Student: The target is a bacterial rhodanese domain protein: MDHSPGFLKIVNEAQPRVKEITIEQARERLAKNPKAVLIDVREDSEWQKGHAAEAMHLGKGILERDIEKAIPDQNTELIMYCGGGFRSIMSADNAQKMGYKNVYSLAGGYKAMLQGQWPMKT

The starting antibody Fv is: VH: EVQLVQSGAEVKKPGESLKISCKGSGYNFARFYIGWVRQMPGKGLEWMGIIYPGASVIRYSPSFQGQVTISADKSITTAYLQWSSLKASDTAMYYCARPLYVGGLALEYWGQGTLVTVSS VL: DIVMTQTPLSSPVTLGQPASISCRSSQSLLQSNGNYYLSWLQQRPGQPPRLLIYKASTRASGVPDRFSGSGAGTDFTLKISRVEAEDVGVYYCMQTFQLPRTFGGGTKVEIK

Predicted structure:
């Protein structure tokens, strides 16, 4: 997917502050930590077409408003994904600014999860 | 310690039903695929299908689609393989196995096997 | 479906000598994360399979260093540098690149 220069600029600015992990690392972390939360930050329409099994949906547009109600313990391990791994970098950066300490962005996003055979639901 | 313990050997007649089990312990059962593998006498390994118990996501090999039912019960950390009507050709050793996710889904843990013998 | 072809079918080997087993896949097993989703299993007589090598070249926990895996793309090799009596059994390659998972036909290693 071709991303606009302005979008890439803000993603690249945020990226050094954000921990990125592969789909394999994400699977292992979720499997070893039953309290870890997988968060889909994509739009409602993307979620409705298919999403990772056991994911919580907190769209990027409402994430900052709703995350403290949804996940009140800021020590909770969070793994965020979007379509390609770019929107989730910005979402992870903002969650960290809000005080969440264990936040990861999933490299390659939903596309990588499909290729890596993540269990899916509709 | 991760363990997969399978139910005991079965001797059945054609046409009978059967449900064999694989109990997982020492790990978060709901978050790992469990796969089933058939080994016919003197033959190699055949992948039958997998289940992700946390969301009941099931995928079958095309060769086994409609031939068996894979299921799981998270509350007792047990996966199942089930036939509604056994055939003599179902005589085989059946293994359950669990992947290593950081190992590219390689099957790191294996049950001890359940021998199913179907004869008239 | 990805076809996995193993050679040889049987590998009789003198104790203490090397063995080499080949596995070829009908398409590349390279995943987008840069890893090959190819593993090797050992099945000793009367036992369940045991994972030896994953991601083409990484030894699983507890596997002796006489076992090594190599390869890329569609061509993969398992080597046993010095075959011991306990290495007798059947060896399988397996791809986990896609569903359905598929195995090679197996290679029997035996002492001659």
């Amino acid at each position: 997917m071709d991303h606009s220069p302005g979008f890439l600029k803000i993603v690249n600015e945020a990226q050094p502050r954000v921990k990125e992990i592969t789909i394999e690392q994400a699977r292992e972390r979720l499997a070893k930590n039953p309290k870890a939360v997988l968060i889909d930050v994509r739009e409602d329409s993307e979620w409705q077409k298919g999403h990772a099994a056991e994911a919580m949906h907190l769209g990027k547009g409402i994430l900052e408003r709703d995350i403290e109600k949804a996940i009140p313990d800021q020590n909770t391990e969070l793994i965020m994904y979007c379509g390609g791994g770019f929107r989730s970098i910005m979402s992870a950066d903002n969650a960290q600014k809000m005080g969440y300490k264990n936040v990861y962005s999933l490299a390659g996003g939903y596309k990588a999860m499909l290729q890596g055979q993540w269990p899916m639901k509709t | 310690e991760v363990q997969l313990v399978q139910s005991g050997a079965e001797v059945k007649k054609p046409g009978e039903s059967l449900k064999i089990s694989c109990k997982g312990s020492g790990y978060n059962f709901a978050r790992f695929y469990i796969g089933w593998v058939r080994q016919m006498p003197g033959k190699g390994l055949e992948w039958m299908g997998i289940i992700y118990p946390g969301a009941s996501v099931i995928r079958y090999s095309p060769s086994f689609q409609g031939q068996v039912t894979i299921s799981a019960d998270k509350s007792i950390t047990t996966a199942y393989l089930q036939w509604s009507s056994l055939k003599a050709s179902d005589t085989a050793m059946y293994y359950c196995a669990r992947p290593l996710y950081v190992g590219g889904l390689a099957l790191e843990y294996w049950g001890q096997g359940t021998l199913v013998t179907v004869s008239s | 479906d990805i076809v996995m072809t193993q050679t040889p079918l049987s590998s009789p080997v003198t104790l203490g000598q090397p063995a080499s087993i080949s596995c070829r896949s009908s398409q590349s097993l390279l995943q987008s994360n840069g890893n090959y989703y190819l593993s090797w299993l050992q099945q000793r007589p009367g036992q369940p399979p045991r994972l030896l090598i994953y991601k083409a070249s990484t030894r699983a926990s507890g596997v002796p260093d006489r076992f090594s895996g190599s390869g890329a793309g569609t061509d993969f090799t398992l080597k046993i540098s010095r075959v011991e009596a306990e290495d007798v059994g059947v060896y399988y390659c397996m791809q986990t690149f896609q569903l359905p998972r598929t195995f090679g036909g197996g290679t029997k290693v035996e002492i001659k």

Tutor: Every structure and binding outcome here comes from calculation, and none from measurement.

Student: Numbering sequentially along each chain, with H: for heavy and L: for light, what does H:G54K do?

Tutor: It is predicted to be harmless but no help, so the start remains the incumbent, our best design so far. H:Gly54 in CDR-H2 only grazes target Glu54. Lysine packs against that glutamate, but despite their opposite charges, the contact brings no apparent benefit.

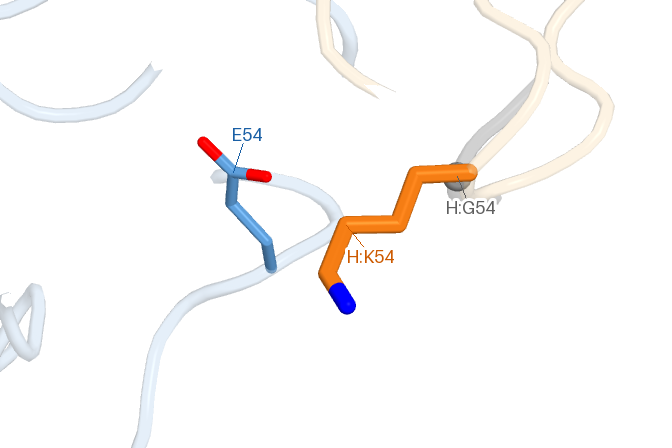
H:G54K beside target Glu54, with the old side chain gray, the new one orange and target residues blue. Dashes in these pictures mark polar contacts in a single prediction; the description keeps to bonds found in a majority of the models.

Student: What about H:N28W+H:A55W?

Tutor: That design is a poorer predicted binder. H:Asn28 in CDR-H1 brushes target Leu30, Ala31 and Pro34, while the backbone of H:Ala55 in CDR-H2 hydrogen-bonds to target Lys121. The variant cannot be placed reliably on the target. Either tryptophan may be too bulky.

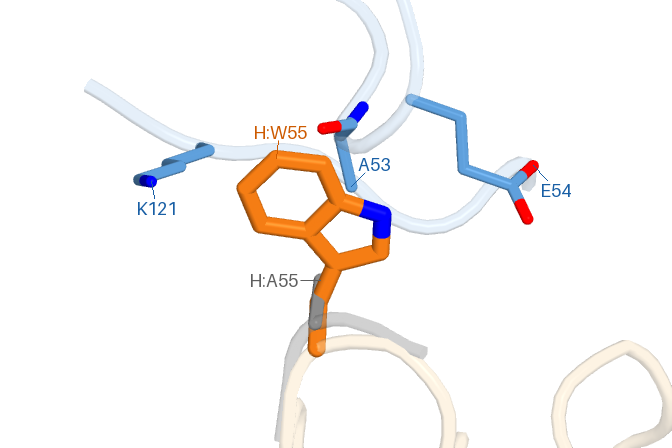
H:A55W with target Ala53, Glu54 and Lys121.

Student: And H:R31Y?

Tutor: It is predicted to impair binding. H:Arg31 in CDR-H1 forms a salt bridge with target Glu54, hydrogen-bonds to the Leu30 backbone and rests against Leu30 and Ala31. Tyrosine's contacts are uncertain, but it has no positive charge to pair with the glutamate, which plausibly accounts for the loss.

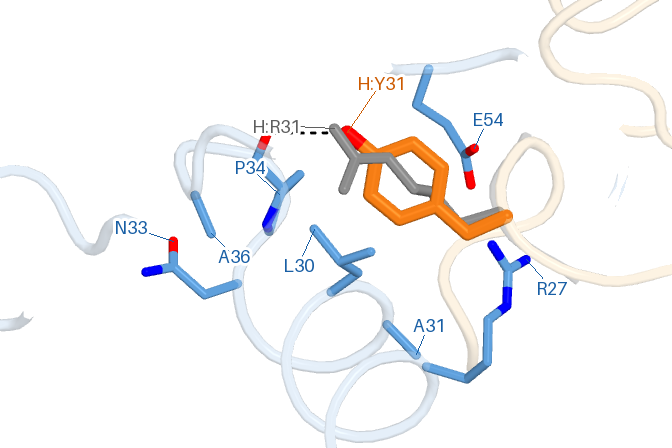
H:R31Y among target residues including Leu30, Ala31 and Glu54.

Student: How does H:L105N+L:K55Y fare?

Tutor: The calculation favors it, and it becomes the incumbent. In CDR-H3, H:Leu105 packs against target Gln117, whereas asparagine only skims Gly116 and Gln117. In CDR-L2, the salt bridge from L:Lys55 to target Glu24 gives way to a tyrosine that both hydrogen-bonds to Glu24 and packs against it. The H:Gly104 backbone also gains a hydrogen bond to that glutamate. A better fit there may outweigh the lost charge pair, though neither swap can take the credit alone.

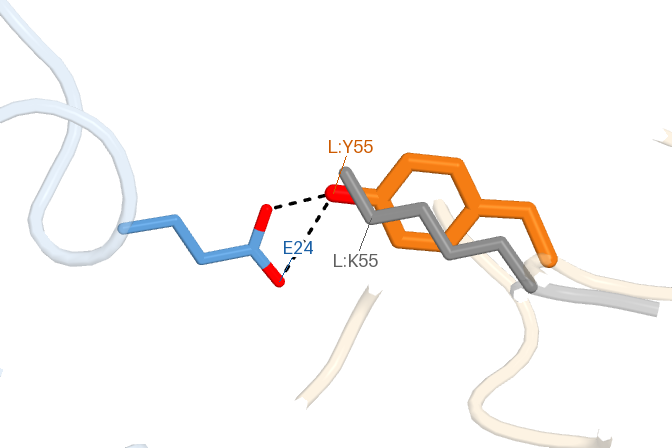
L:K55Y beside target Glu24.

Student: Building on that, what about H:G54V+H:Y101W?

Tutor: This is a far poorer predicted binder. H:Tyr101 in CDR-H3 hydrogen-bonds to target Arg27 and lies against it, while H:Gly54 hardly reaches target Glu54. The variant has no trustworthy pose. The larger ring might not fit, or the branched valine might strain CDR-H2.

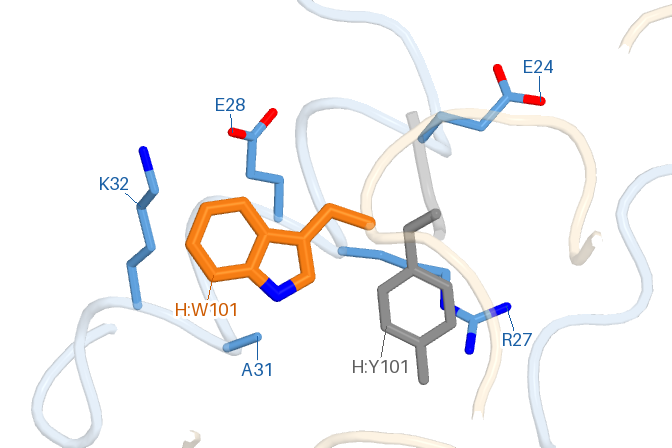
H:Y101W with target Glu24, Arg27, Glu28, Ala31 and Lys32.

Student: What happens with L:Y55L+L:T96I?

Tutor: It is strongly disfavored by the calculation. Leucine cannot supply the hydrogen bond that L:Tyr55 gives target Glu24, and isoleucine puts a nonpolar side chain where L:Thr96, in CDR-L3, lightly touches target Gln117. Losing polar groups could be the cost, but the new contacts are unresolved.

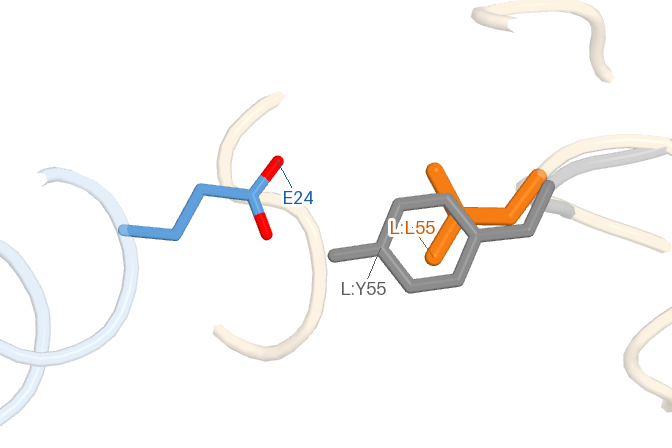
L:Y55L laid onto the incumbent's pose, beside target Glu24.

Student: And H:F32L+H:Y101H?

Tutor: The pair is predicted to be very harmful. H:Phe32 in CDR-H1 rests on target Ala31, and H:Tyr101 engages target Arg27. Histidine is shorter than tyrosine and may not reach the same partner, although without a dependable model of the complex, neither swap can be singled out.

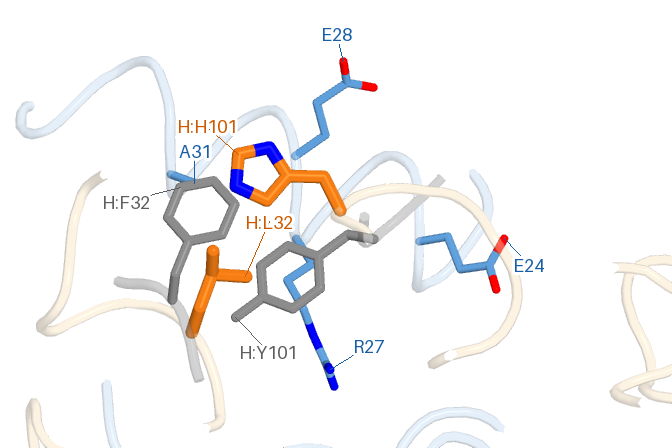
H:F32L+H:Y101H with target Glu24, Arg27, Glu28 and Ala31.

Student: What does H:Y101F do alone?

Tutor: It is predicted to impair binding severely. Phenylalanine keeps the ring and lacks only the hydroxyl, yet no convincing pose emerges. That suggests the hydroxyl matters in this incumbent, perhaps through its hydrogen bond to target Arg27.

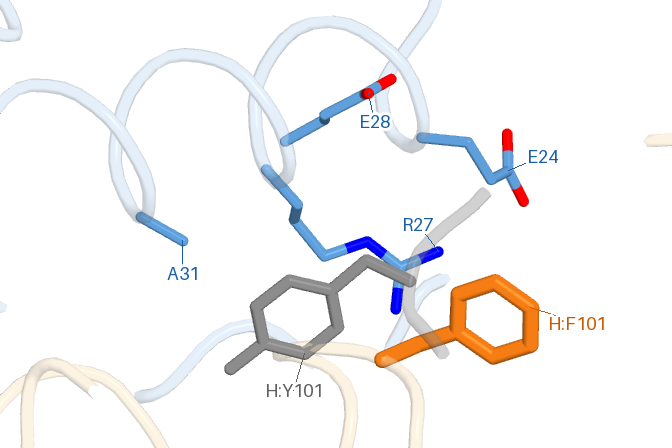
H:Y101F with target Glu24, Arg27, Glu28 and Ala31.

Student: How about H:Y101E+L:Y55K?

Tutor: The calculation heavily disfavors it. The swaps remove the tyrosines contacting target Arg27 and Glu24, and where their replacements sit is unclear. Glutamate might pair with Arg27, but it also brings negative charge near target Glu24 and Glu28. Restoring lysine may separately undo part of the earlier gain.

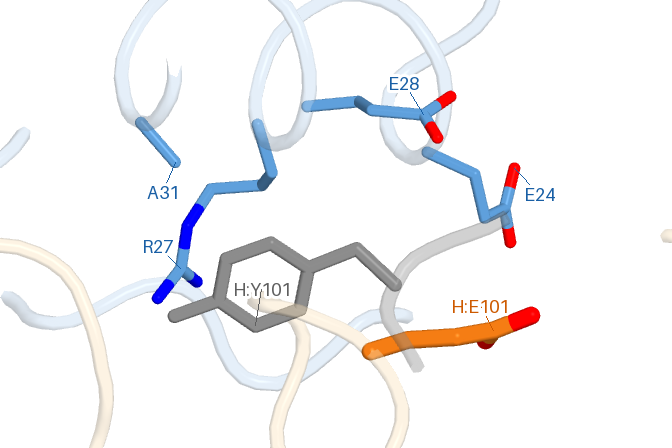
H:Y101E near target Glu24, Arg27, Glu28 and Ala31.

Student: What comes of H:G54F+H:G103P?

Tutor: A much poorer predicted binder, with no settled pose. H:Gly54 and H:Gly103, the latter in CDR-H3, make only glancing contact with target Glu54 and Glu24, respectively. Loop shape may be the issue, since proline restricts the backbone and removes its amide hydrogen, while phenylalanine needs much more room than glycine.

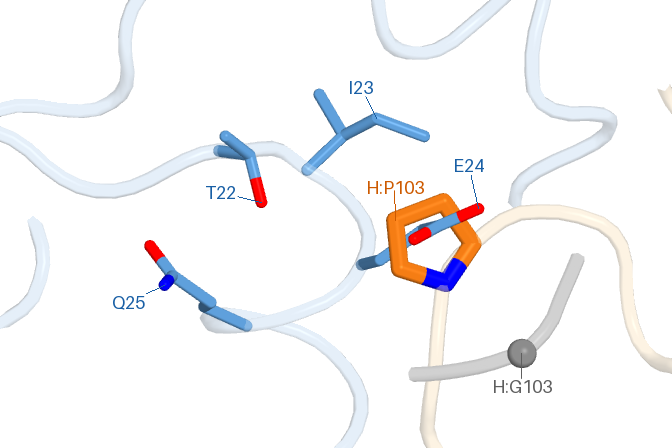
H:G103P laid onto the incumbent's pose, with target Thr22, Ile23, Glu24 and Gln25.

Student: And H:Y101F+L:R101Y?

Tutor: Together they are predicted to be highly harmful. They remove the hydroxyl facing target Arg27 and the CDR-L3 arginine that hydrogen-bonds to target Gln117, leaving the binding geometry uncertain. Since H:Y101F is already so damaging alone, this says little about the light-chain swap.

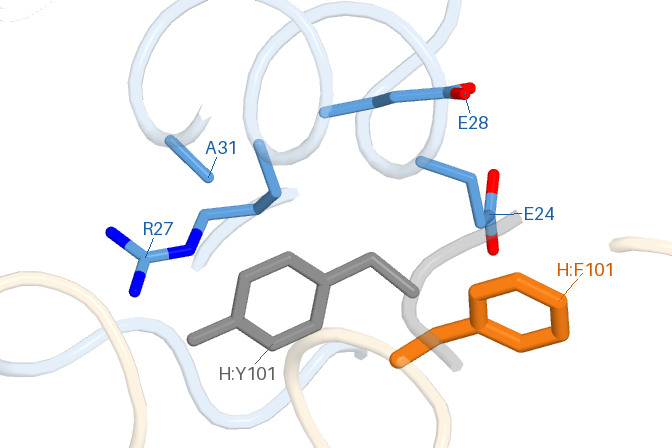
H:Y101F from this pair, near target Glu24, Arg27, Glu28 and Ala31.

Student: What about H:R31P+L:R101K?

Tutor: That design is predicted to impair binding greatly, and its contacts cannot be assigned. Proline cannot reproduce the salt bridge from H:Arg31 to target Glu54, and may distort CDR-H1. Lysine keeps the charge of L:Arg101 near target Gln117, so it is chemically the milder change, but this design does not separate the two.

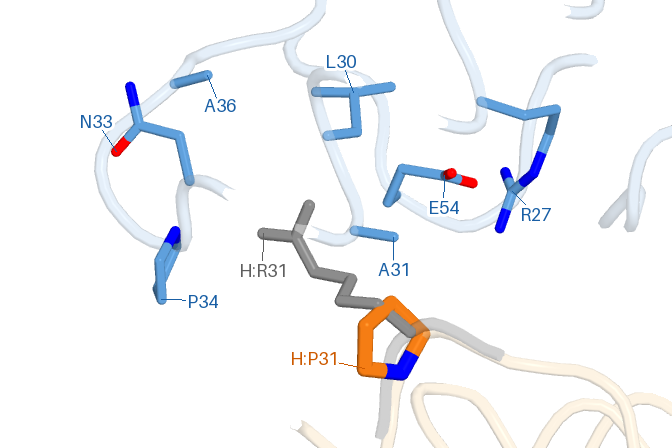
H:R31P among target residues including Leu30, Ala31 and Glu54.

Student: How does H:G104F do?

Tutor: It is sharply disfavored by the calculation. H:Gly104 in CDR-H3 hydrogen-bonds to target Glu24 through its backbone. The variant lacks a reliable pose, but a large ring could crowd that close approach or change the loop's turn.

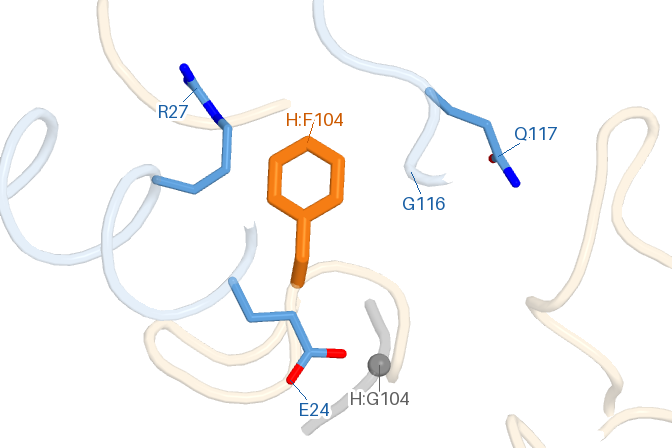
H:G104F laid onto the incumbent's pose, with target Glu24, Arg27, Gly116 and Gln117.

Student: And H:N28D+H:Y33N?

Tutor: This is a far poorer predicted binder too. In the incumbent's CDR-H1, H:Asn28 hydrogen-bonds to the backbone of target Ala31, while H:Tyr33 bonds to the backbone of target Gln117 and leans on Pro119. The new contacts are unknown. Aspartate lacks asparagine's hydrogen-bond donor, and asparagine lacks tyrosine's reach and ring, so either could be responsible.

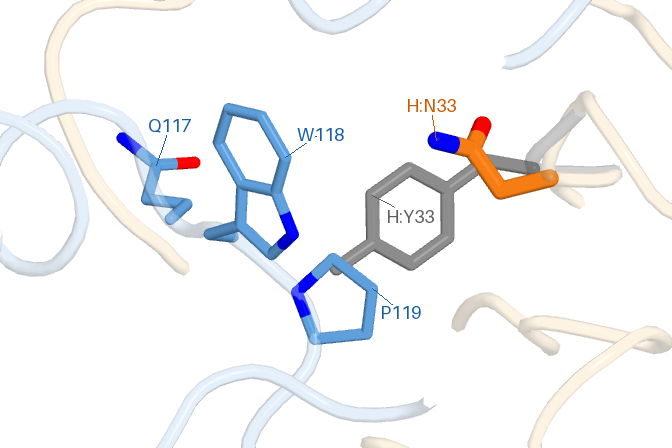
H:Y33N laid onto the incumbent's pose, with target Gln117, Trp118 and Pro119.

Student: What does H:G54A+L:R101K give?

Tutor: It is predicted to improve binding, and both swaps join the incumbent. Alanine, like glycine, only grazes target Glu54, while lysine trades arginine's hydrogen bond to target Gln117 for a faint contact. These contacts do not explain the gain. The tolerance for lysine here does suggest that proline is the main problem in H:R31P+L:R101K.

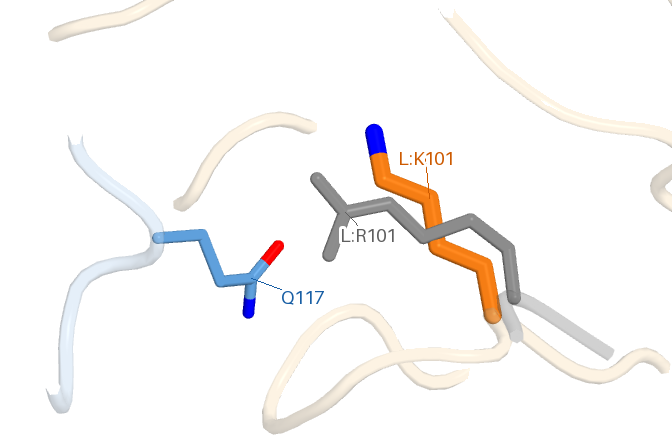
L:R101K beside target Gln117.

Student: And H:F32I?

Tutor: It makes a much better predicted binder and becomes the incumbent. H:Phe32 rests on target Ala31, whereas isoleucine has no consistent target contact. Elsewhere, H:Asn28 gains packing against target Ala31, H:Tyr101 shifts its packing from target Arg27 to Lys32, and the H:Gly103 backbone gains a hydrogen bond to target Glu24. That glutamate loses its bond to L:Asn33 and its packing with L:Tyr55. The benefit may be indirect, with the smaller side chain letting neighboring loops settle differently.

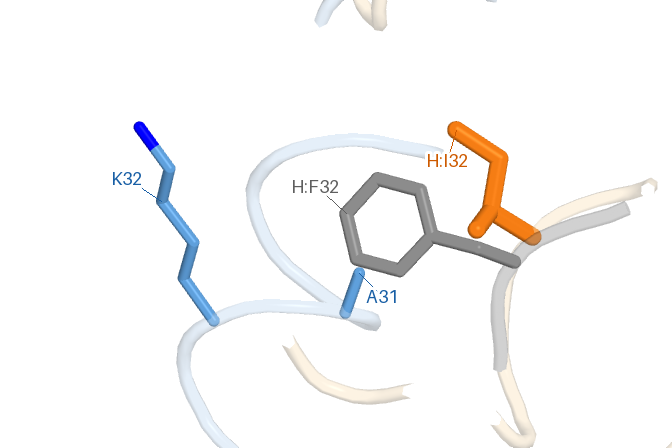
H:F32I with target Ala31 and Lys32.

Student: Which design is best overall?

Tutor: The one carrying H:F32I+H:G54A+H:L105N+L:K55Y+L:R101K, a far better predicted binder than the start, with a confidently modelled interface: VH: EVQLVQSGAEVKKPGESLKISCKGSGYNFARIYIGWVRQMPGKGLEWMGIIYPAASVIRYSPSFQGQVTISADKSITTAYLQWSSLKASDTAMYYCARPLYVGGNALEYWGQGTLVTVSS VL: DIVMTQTPLSSPVTLGQPASISCRSSQSLLQSNGNYYLSWLQQRPGQPPRLLIYYASTRASGVPDRFSGSGAGTDFTLKISRVEAEDVGVYYCMQTFQLPKTFGGGTKVEIK

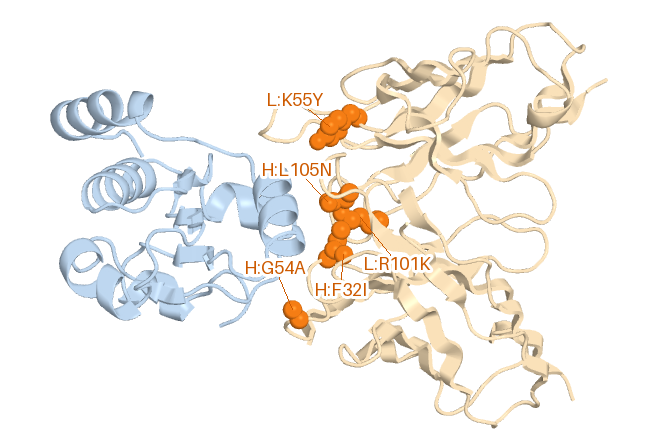
The whole final complex, with the target pale blue, the binder pale orange and side chains that differ from the start as orange spheres.

Student: So what does this target want from a binder?

Tutor: The predictions favor surrounding target Glu24, on a helix, with neutral hydrogen-bond donors: L:Tyr37, L:Tyr55 and the backbones of H:Gly103 and H:Gly104. Further along that helix, H:Asn28 bonds to the target's Ala31 backbone, and H:Tyr101 packs against target Glu28, Ala31 and Lys32. Every design replacing that tyrosine is disfavored, although its bond to target Arg27 is absent from the best design, where H:Tyr52 engages both Arg27 and Glu54.

On the target's loops, they favor positively charged H:Arg31 opposite Glu54, the H:Ala55 backbone at Lys121, and aromatic or aliphatic cover for Pro119 from H:Tyr33, H:Tyr52 and H:Val57. Target Gln117 takes hydrogen bonds from H:Tyr33, the backbones of L:Thr96 and L:Phe97 and, in the best design, L:Lys101. Polar L:Gln31 and L:Ser32 meet target Gln115.

They also favor H:Ile32 over phenylalanine, despite its lack of steady contact. They argue against adding bulk at H:Gly104, removing the charge of H:Arg31 or dropping the hydroxyl of H:Tyr101. Prolines in the contacting loops look risky too, though that evidence comes only from paired swaps.